# Nanobody replacements at the YunB interface

The target was sporulation protein YunB from an uncultured Intestinimonas species.

Target sequence, possibly a single domain: MGSLLGIAAAALLLSSVERQLRPVLETMAEAEAKNKIVEIMDRAIAEELSAGGTTYEDLIHIETDEAGEISALTSDMSALNRLRTEILRTIVADLDTLSGSELSIPVGNLTGIHILSGKGASLPIEVIAVGSVHGDYRHHFENAGINQTRHQISLELTVTAEILLPGETLHTQVTADIPVAETVIVGPVPDTYLQLGADA

Starting nanobody, numbered sequentially: QVQLQESGGGSVQAGGSLRLSCVASGSTAKYSDFDWYRQAPGKQRELVAGIATNSIAMYGDFVKGRFTISRDNAKNTVYLQMDSLKPEDTAVYYCAAFRFRKRRLYLDYWGHGTQVTVSS

Computed backbone of the complex, before any changes:
């Protein structure tokens, strides 16, 4: 009788601890996988831009009128499409090396106590599969001073992946917005040609 | 070395669906990465979706979750499922086969294209 009560009490305690720790494990595992995927994205974009030498002027044409004032900002859609395709292909190739890769979380990180962070045995996490990569250009216009506008072109990337944890598999989606080109425009920017950042 | 035949195009009402197929033949077909591109009149050819030999997919800007690419390696066939079609999706859709190694493209083969027309 007493040993059955002890076993029952231990089972209830272990179940309670698991329920308390599972959300923390899931959060940390997802964060660790997302960080690694973003690192691969950043590296792939940096390598592609370095190799291609792409500049703002390769992607956007600034047109001026006879008075020298900006009359249009026109996208070079061929250059933009080519750059996105090259970046996406590089990311897909680099992400292939991540499938089946093992990541780890030190068990001290699970305690939430700062001095224990990074301590203890590591808990393995495995990225089982990367499913898809999607890329969208974003345009940002920001005030950069008197009569100056910063135009930043970024690529919003989304990667889907599956993460293997002890006892479960998490499906996650990683989104990052990574700059690919920017410049400062001197002069007023025409509203007629700001559709790059406007609603479609 | 790789020969491509697209099919599945046609006319459809806005909001409808089409499934494009691309049958690849040739000795290297199973080792190839495949893309779907489209070209509307007066516009440049743009990437719709791509799929690598490991089945990792990539998608272009305008897709926004409406299109899904897949492959059947037993049949050497690549599919593009297009849902929630809009009139701006009207274009000639091309299948392309290639290999991408060390950030370089090799063996870029193109299909003849299939017309997709979406009416409002």
């Amino acid at each position: 009788m007493g040993s059955l009560l002890g076993i029952a009490a231990a089972a209830l305690l272990l179940s309670s601890v698991e329920r308390q720790l599972r959300p923390v494990l899931e959060t940390m595992a997802e964060a660790e996988a997302k960080n690694k995927i973003v690192e691969i994205m950043d590296r792939a974009i940096a390598e592609e831009l370095s190799a291609g030498g792409t500049t703002y002027e390769d992607l956007i044409h600034i047109e001026t009128d006879e008075a020298g004032e900006i009359s249009a900002l026109t996208s070079d859609m061929s250059a933009l499409n080519r750059l996105r395709t090259e970046i996406l292909r590089t990311i897909v190739a680099d992400l292939d090396t991540l499938s089946g890769s093992e990541l780890s979380i030190p068990v001290g990180n699970l305690t939430g106590i700062h001095i224990l962070s990074g301590k203890g045995a590591s808990l393995p996490i495995e990225v089982i599969a990367v499913g898809s990569v999607h890329g969208d250009y974003r345009h940002h216009f920001e005030n950069a001073g008197i009569n100056q506008t910063r135009h930043q072109i970024s690529l919003e990337l989304t990667v889907t992946a599956e993460i293997l944890l002890p006892g479960e598999t998490l499906h996650t989606q990683v989104t990052a917005d990574i700059p690919v080109a920017e410049t400062v425009i001197v002069g007023p920017v025409p509203d007629t040609y700001l559709q790059l950042g406007a609603d479609a | 070395q790789v020969q491509l035949q697209e099919s599945g195009g046609g006319s459809v009402q806005a909001g409808g669906s089409l499934r494009l197929s691309c049958v690849a033949s040739g000795s290297t077909a199973k080792y190839s990465d495949f893309d779907w591109y489209r070209q509307a009149p007066g516009k440049q050819r743009e990437l719709v979706a791509g799929i690598a030999t490991n089945s990792i997919a990539m998608y272009g800007d305008f897709v926004k979750g409406r299109f899904t690419i897949s492959r059947d390696n037993a049949k050497n066939t690549v599919y593009l499922q297009m849902d929630s079609l809009k009139p701006e999706d009207t274009a000639v859709y091309y299948c392309a086969a290639f290999r991408f190694r060390k950030r370089r493209l090799y063996l870029d083969y193109w299909g003849h294209g299939t017309q997709v027309t979406v009416s409002s």

All structures and binding outcomes were computed rather than measured.

## The CDR2 and CDR3 contacts

Round 1 replaced A with L at position 57, F with V at 98 and R with P at 103. Binder A57 had made backbone hydrogen bonds with target G131 and V133, F98 had rested on target R89, and R103 had formed a salt bridge with target E47. With these replacements, the nanobody was predicted to grip more loosely than the incumbent, here the starting design. No reliable pose emerged to explain why.

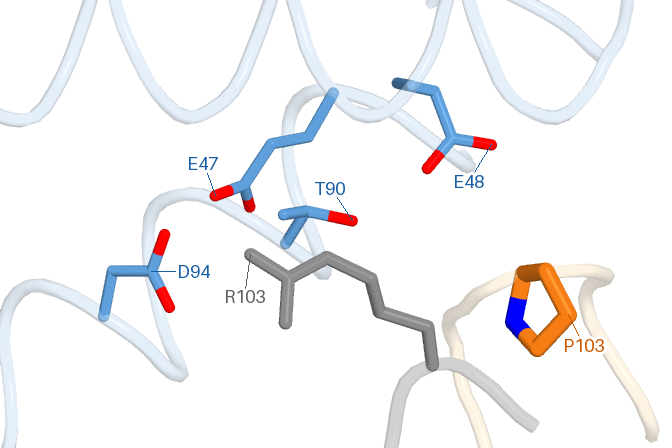
R to P at position 103, overlaid on the incumbent's pose, with the old side chain gray, the new orange, and target E47, E48, T90 and D94 blue. These views use one predicted model apiece and draw its polar contacts as dashes; the text goes by what most predictions agree on, which may be fewer bonds.

Round 2 changed F to V at position 100 and L to T at 105. Both CDR3 residues had touched target R89, with F100 also reaching target T90 and A93. In the model, the pair appeared to impair binding. The pose was uncertain, but smaller side chains may have covered this helix less well.

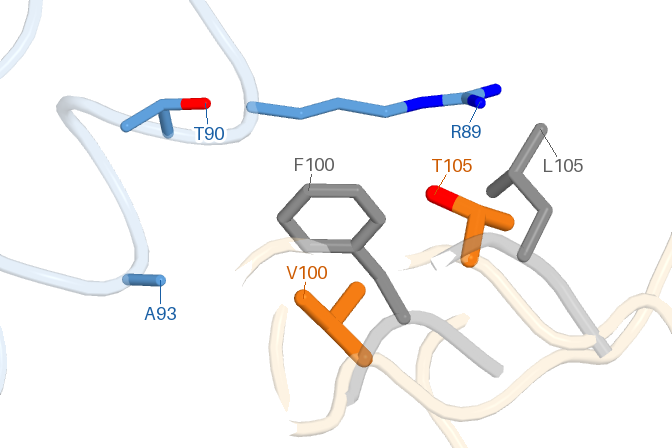
F to V at position 100 and L to T at 105, with target R89, T90 and A93.

Round 3 changed N to A at position 54, S to H at 55 and I to N at 56, all in CDR2. N54 had hydrogen-bonded to target D96, S55 had grazed target G131, and I56 had lain against target V92 and V130. Predicted binding versus the incumbent was weaker. The variant could not be placed reliably; losing a hydrogen bond or a hydrophobic contact could have contributed.

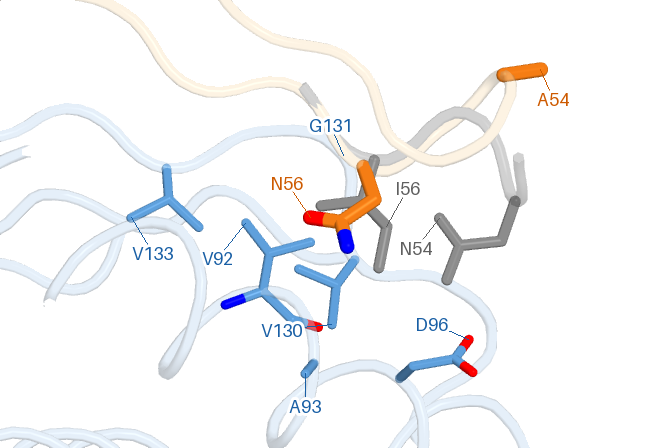
I to N at position 56 and N to A at 54, overlaid on the incumbent's pose near target V92, D96 and V130.

Round 4 changed A to S at position 57, F to Y at 98 and R to N at 103. The old residues had contacted the target's G131–V133 loop, R89 and E47, respectively. Modelling indicated that binding would probably be compromised. Without a dependable pose, the cause stayed unresolved.

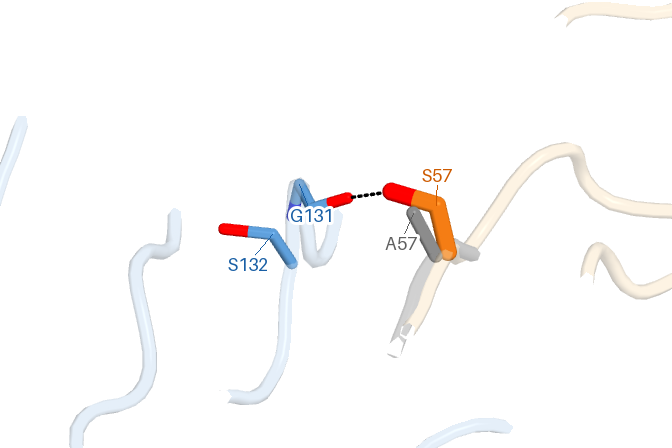
A to S at position 57, with target G131 and S132.

Round 5 changed I to R at position 56, F to D at 98 and F to Y at 100. Binder I56 had touched target V92 and V130, and both phenylalanines had met target R89. Once these replacements were made, the predicted grip loosened. No clear pose resulted, though placing charges at formerly hydrophobic contacts was a plausible cost.

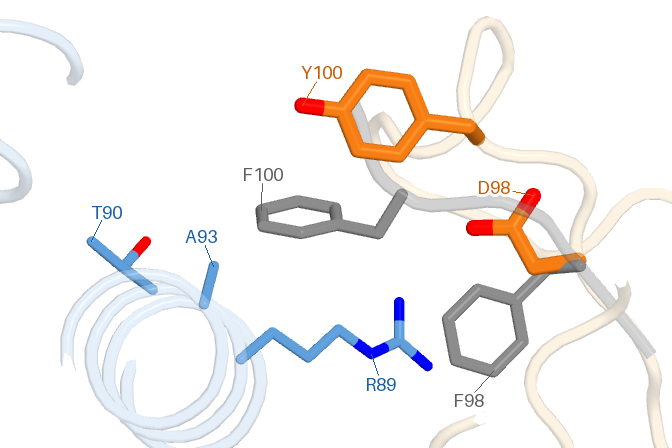
F to Y at position 100 and F to D at 98, overlaid on the incumbent's pose near target R89, T90 and A93.

Round 6 changed T to R at position 53, a CDR2 site without stable target contact. This single replacement appeared to impair modelled binding. The pose was unreliable and the contacts offered no explanation. The starting design remained the incumbent.

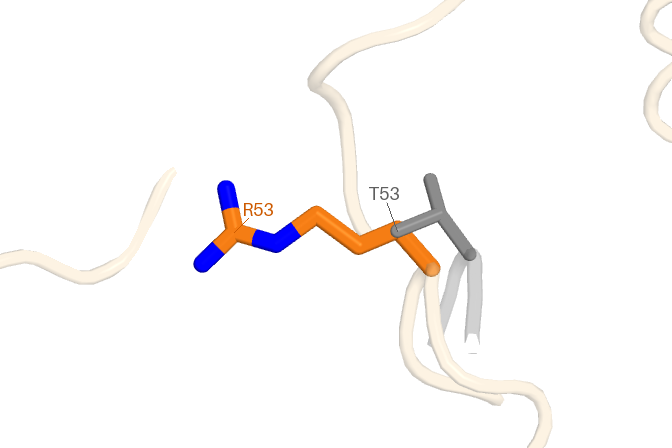
T to R at position 53, with no target residue close enough to draw.

## The helix bearing target R89 and D96

Round 7 changed A to S at position 52 in CDR2 and R to G at 104 in CDR3. A52 had only brushed target V92, and R104 had no lasting contact. Against the incumbent, predicted binding was stronger, and both replacements were kept. Binder S52 hydrogen-bonded to target D96, while N54 lost its bond to that residue and F100 left target R89. A hydroxyl suits a carboxylate partner and may explain the gain, although it was not tested alone.

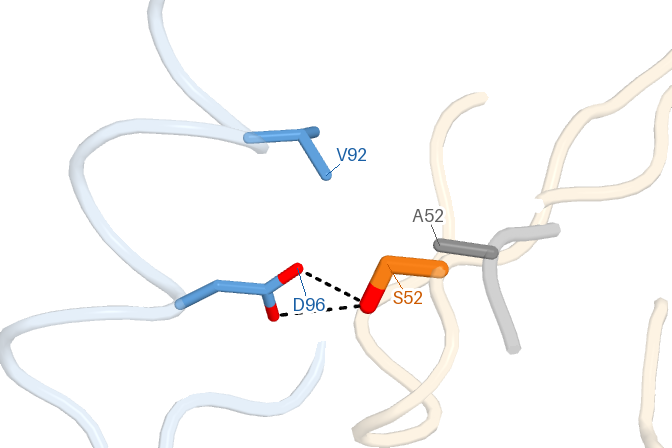
A to S at position 52, with target V92 and D96.

Round 8 changed D to L at position 33 in CDR1, where the aspartate had sat near the likewise negative target D96. The model indicated that binding would probably improve, and the variant became the incumbent. L33 nestled against target R89 and V92. Binder S52 and N54 gained contacts with target D96, and L105 with target A93. Leucine probably both relieved charge repulsion and added nonpolar packing.

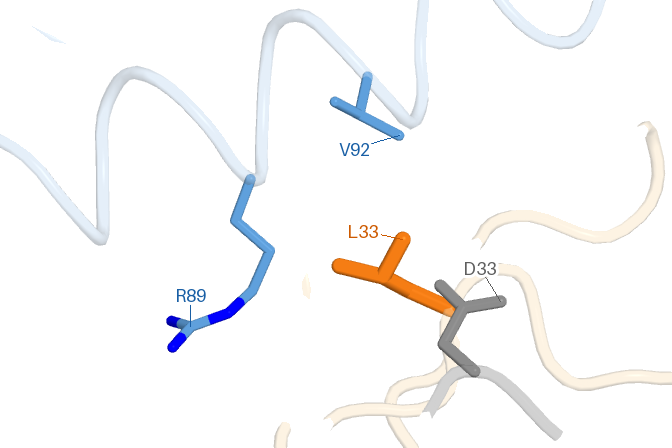
D to L at position 33, with target R89 and V92.

Round 9 changed D to E at position 35 in CDR1, and R to P at 103 and L to D at 107 in CDR3. D35 had formed a salt bridge with target R89; the other two had no steady contact in the incumbent. With these replacements, the nanobody was predicted to grip more tightly, and all three were carried forward. E35 kept the bridge and P103 touched target E47. Binder T53 gained a backbone hydrogen bond to target D96 and Y106 met target R89, while S52 and L105 lost packing contacts. The longer acid may have reached the arginine more comfortably, but its contribution was not isolated.

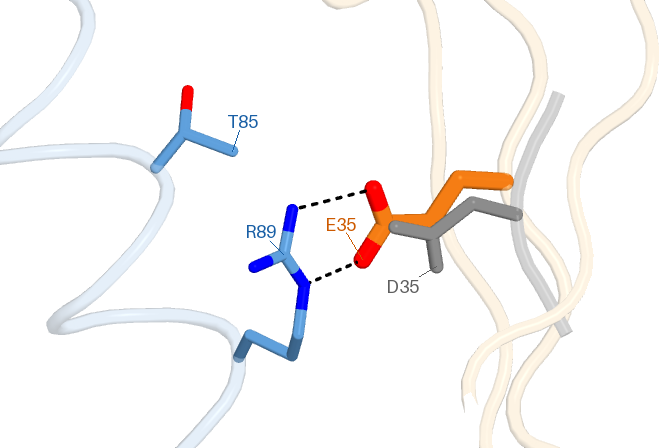
D to E at position 35, with target T85 and R89.

## The target's V130–H134 stretch and neighbouring helix

Round 10 changed Y to F at position 59, G to E at 104 and Y to P at 106. Binder Y59 had skimmed target V133 and H134, the G104 backbone had bonded to target E48, and Y106 had contacted target R89 and T90. Modelled binding appeared essentially unaffected, so the incumbent stayed. Positions 104 and 106 lost their contacts, as did T53 its bond to target D96. A backbone hydrogen bond from F59 to target R84 and a salt bridge from binder R101 to target D94 may have compensated.

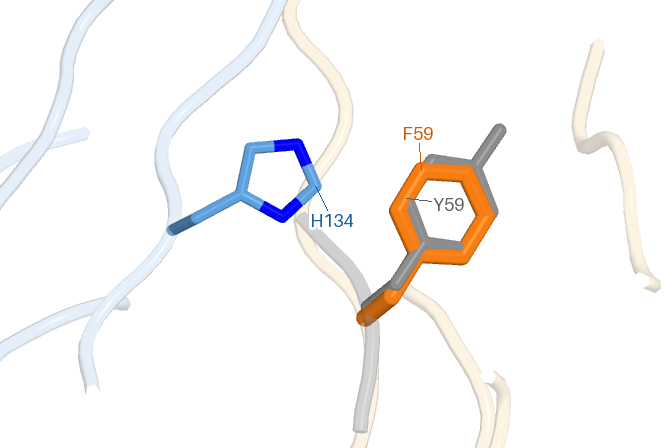
Y to F at position 59, with target H134.

Round 11 changed E to L at position 35, I to L at 56 and F to I at 98. E35 had paired with target R89, F98 had leaned on that arginine, and I56 had touched target V92, L95, D96 and V130. Relative to the incumbent, predicted binding was far weaker. No trustworthy pose emerged. Removing the arginine's acidic partner was a likely, though unproven, cause.

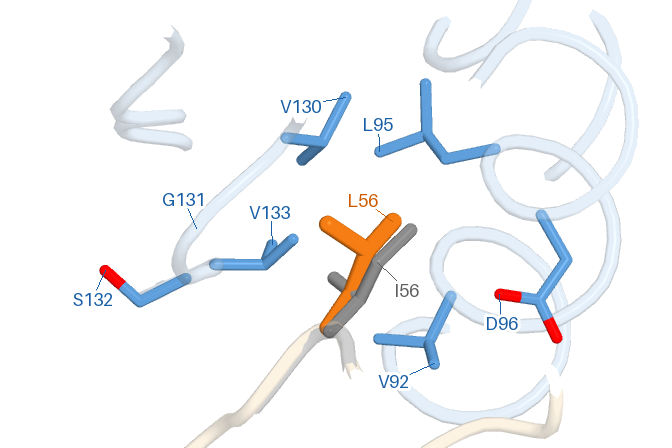
I to L at position 56, overlaid on the incumbent's pose near target V92, L95 and V130.

Round 12 changed N to S at position 54, where asparagine had packed against and hydrogen-bonded to target D96. The prediction was that binding would be about unchanged, and serine was not adopted. S54 still bonded to target D96 through backbone and side chain, suggesting that either small polar residue could serve.

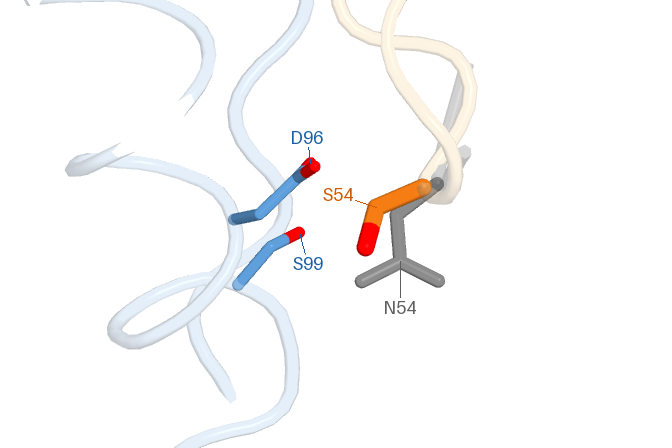
N to S at position 54, with target D96 and S99.

Round 13 changed S to G at position 55, I to L at 56 and Y to F at 59. S55 and Y59 had only grazed the target, whereas I56 had contacted target V92, L95, D96 and V130. Once these CDR2 replacements were made, the predicted grip tightened, and all were retained. L56 left target D96 and added target A129, S132 and V133. F59 bonded through its backbone to target R84 and, like binder A57, packed against target S132. G55 remained peripheral, and F100 settled onto target R89 and A93. A closer fit to the loop probably helped, though no single replacement could be credited. The result also made L56 an unlikely sole cause of the loss in round 11.

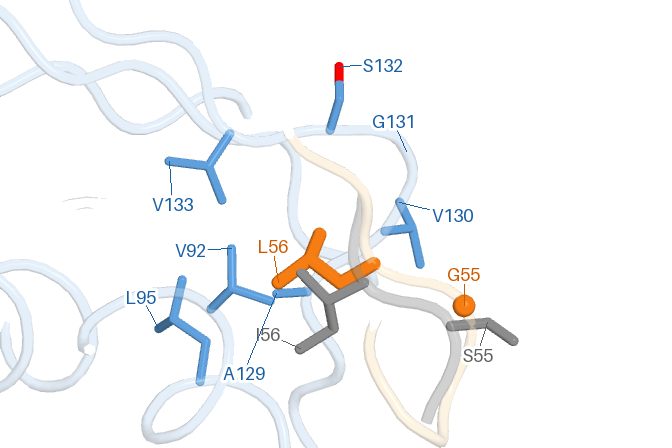
I to L at position 56 and S to G at 55, with target V92, L95 and A129–V133.

Round 14 changed L to H at position 56, F to Y at 100 and G to N at 104. L56 had spanned the target's helix and loop, F100 had covered target R89 and A93, and G104 had no stable contact. In the model, these replacements appeared to impair binding, and they were dropped. H56 hydrogen-bonded to target S99 and the backbone of target L95 and G131, but lost packing on target V92 and V133, among others. Y100 scarcely reached target R89, and N104 made no steady contact. The new polar bonds apparently did not repay the lost packing.

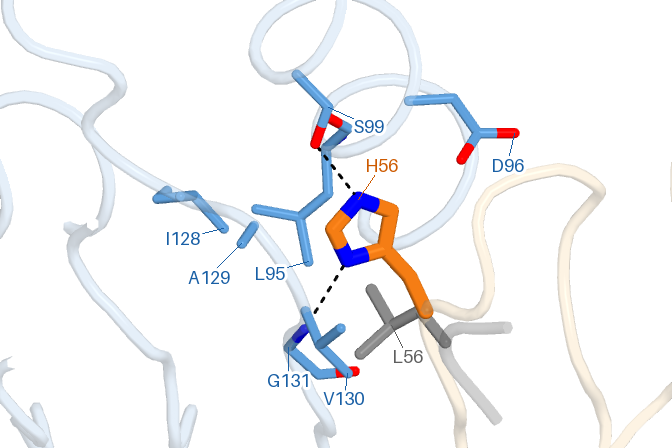
L to H at position 56, with target L95, D96, S99, V130 and G131.

Round 15 changed S to A at position 52, F to V at 98 and F to R at 100. S52 had bonded to target D96, and both phenylalanines had touched target R89, with F100 also on target A93. Predicted binding versus the incumbent was roughly equivalent, so none was kept. A52 rested against target D96, V98 still met target R89, and R100 formed salt bridges with target E47 and D94. These bridges may have offset the lost aromatic packing and the lost hydrogen bonds at binder positions 52 and 53.

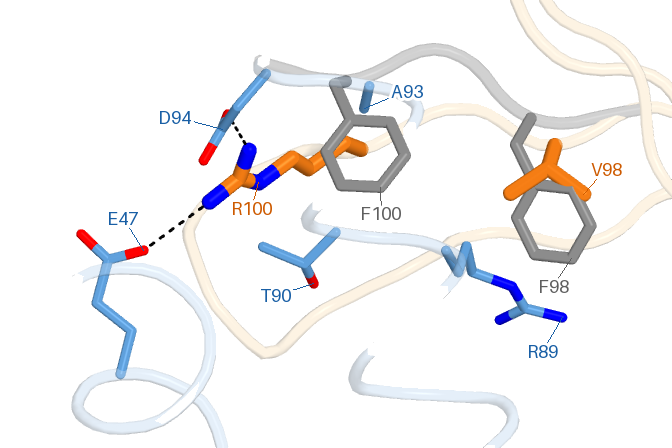
F to R at position 100 and F to V at 98, with target E47, R89 and D94.

Round 16 changed L to K at position 33, N to Q at 54 and L to S at 56. L33 had lain against target R89 and V92, N54 had bonded to target D96, and L56 had packed between the target's helix and loop. Modelling indicated that binding would probably be severely compromised, and the incumbent stood. No reliable pose was available, but a positive charge beside target R89 and the removal of both leucines were plausible causes.

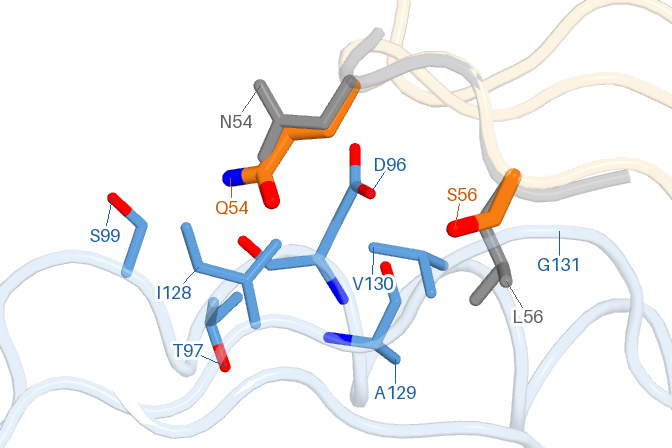
L to S at position 56 and N to Q at 54, overlaid on the incumbent's pose near target D96, S99 and V130.

## The interface as a whole

The best design came from round 13 and also carried the replacements of rounds 7, 8 and 9. It was predicted to bind far better than the start, with a confidently modelled interface.

Its sequence: QVQLQESGGGSVQAGGSLRLSCVASGSTAKYSLFEWYRQAPGKQRELVAGISTNGLAMFGDFVKGRFTISRDNAKNTVYLQMDSLKPEDTAVYYCAAFRFRKPGLYDDYWGHGTQVTVSS

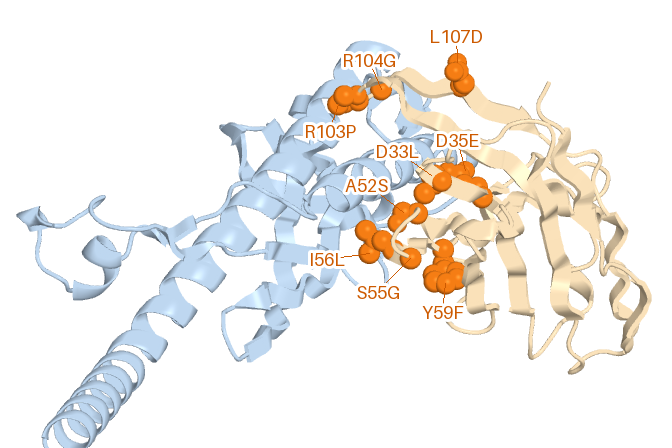
The whole complex, with the target pale blue, the binder pale orange and side chains that differ from the start as orange spheres.

The predictions favored surrounding target R89 with an acid at binder position 35, a hydrogen bond from Y37, and nonpolar side chains at 33, 58 and 98. Position 100 accommodated phenylalanine or, alongside other replacements, an arginine that reached nearby acids. Target D96 was suited by small neutral hydrogen-bond donors and backbone groups at binder positions 52–54. The patch around target V92, L95 and V130 favored an aliphatic residue at 56, beside the backbone pairing of binder A57 with the target loop. Framework Q44 and L47 added contacts with target S78, R82 and T85.

The predictions disfavored aspartate at 33 and arginine at 53. On the less direct evidence of combined replacements, they also argued against removing the acid at 35 or placing a polar or charged side chain at 56.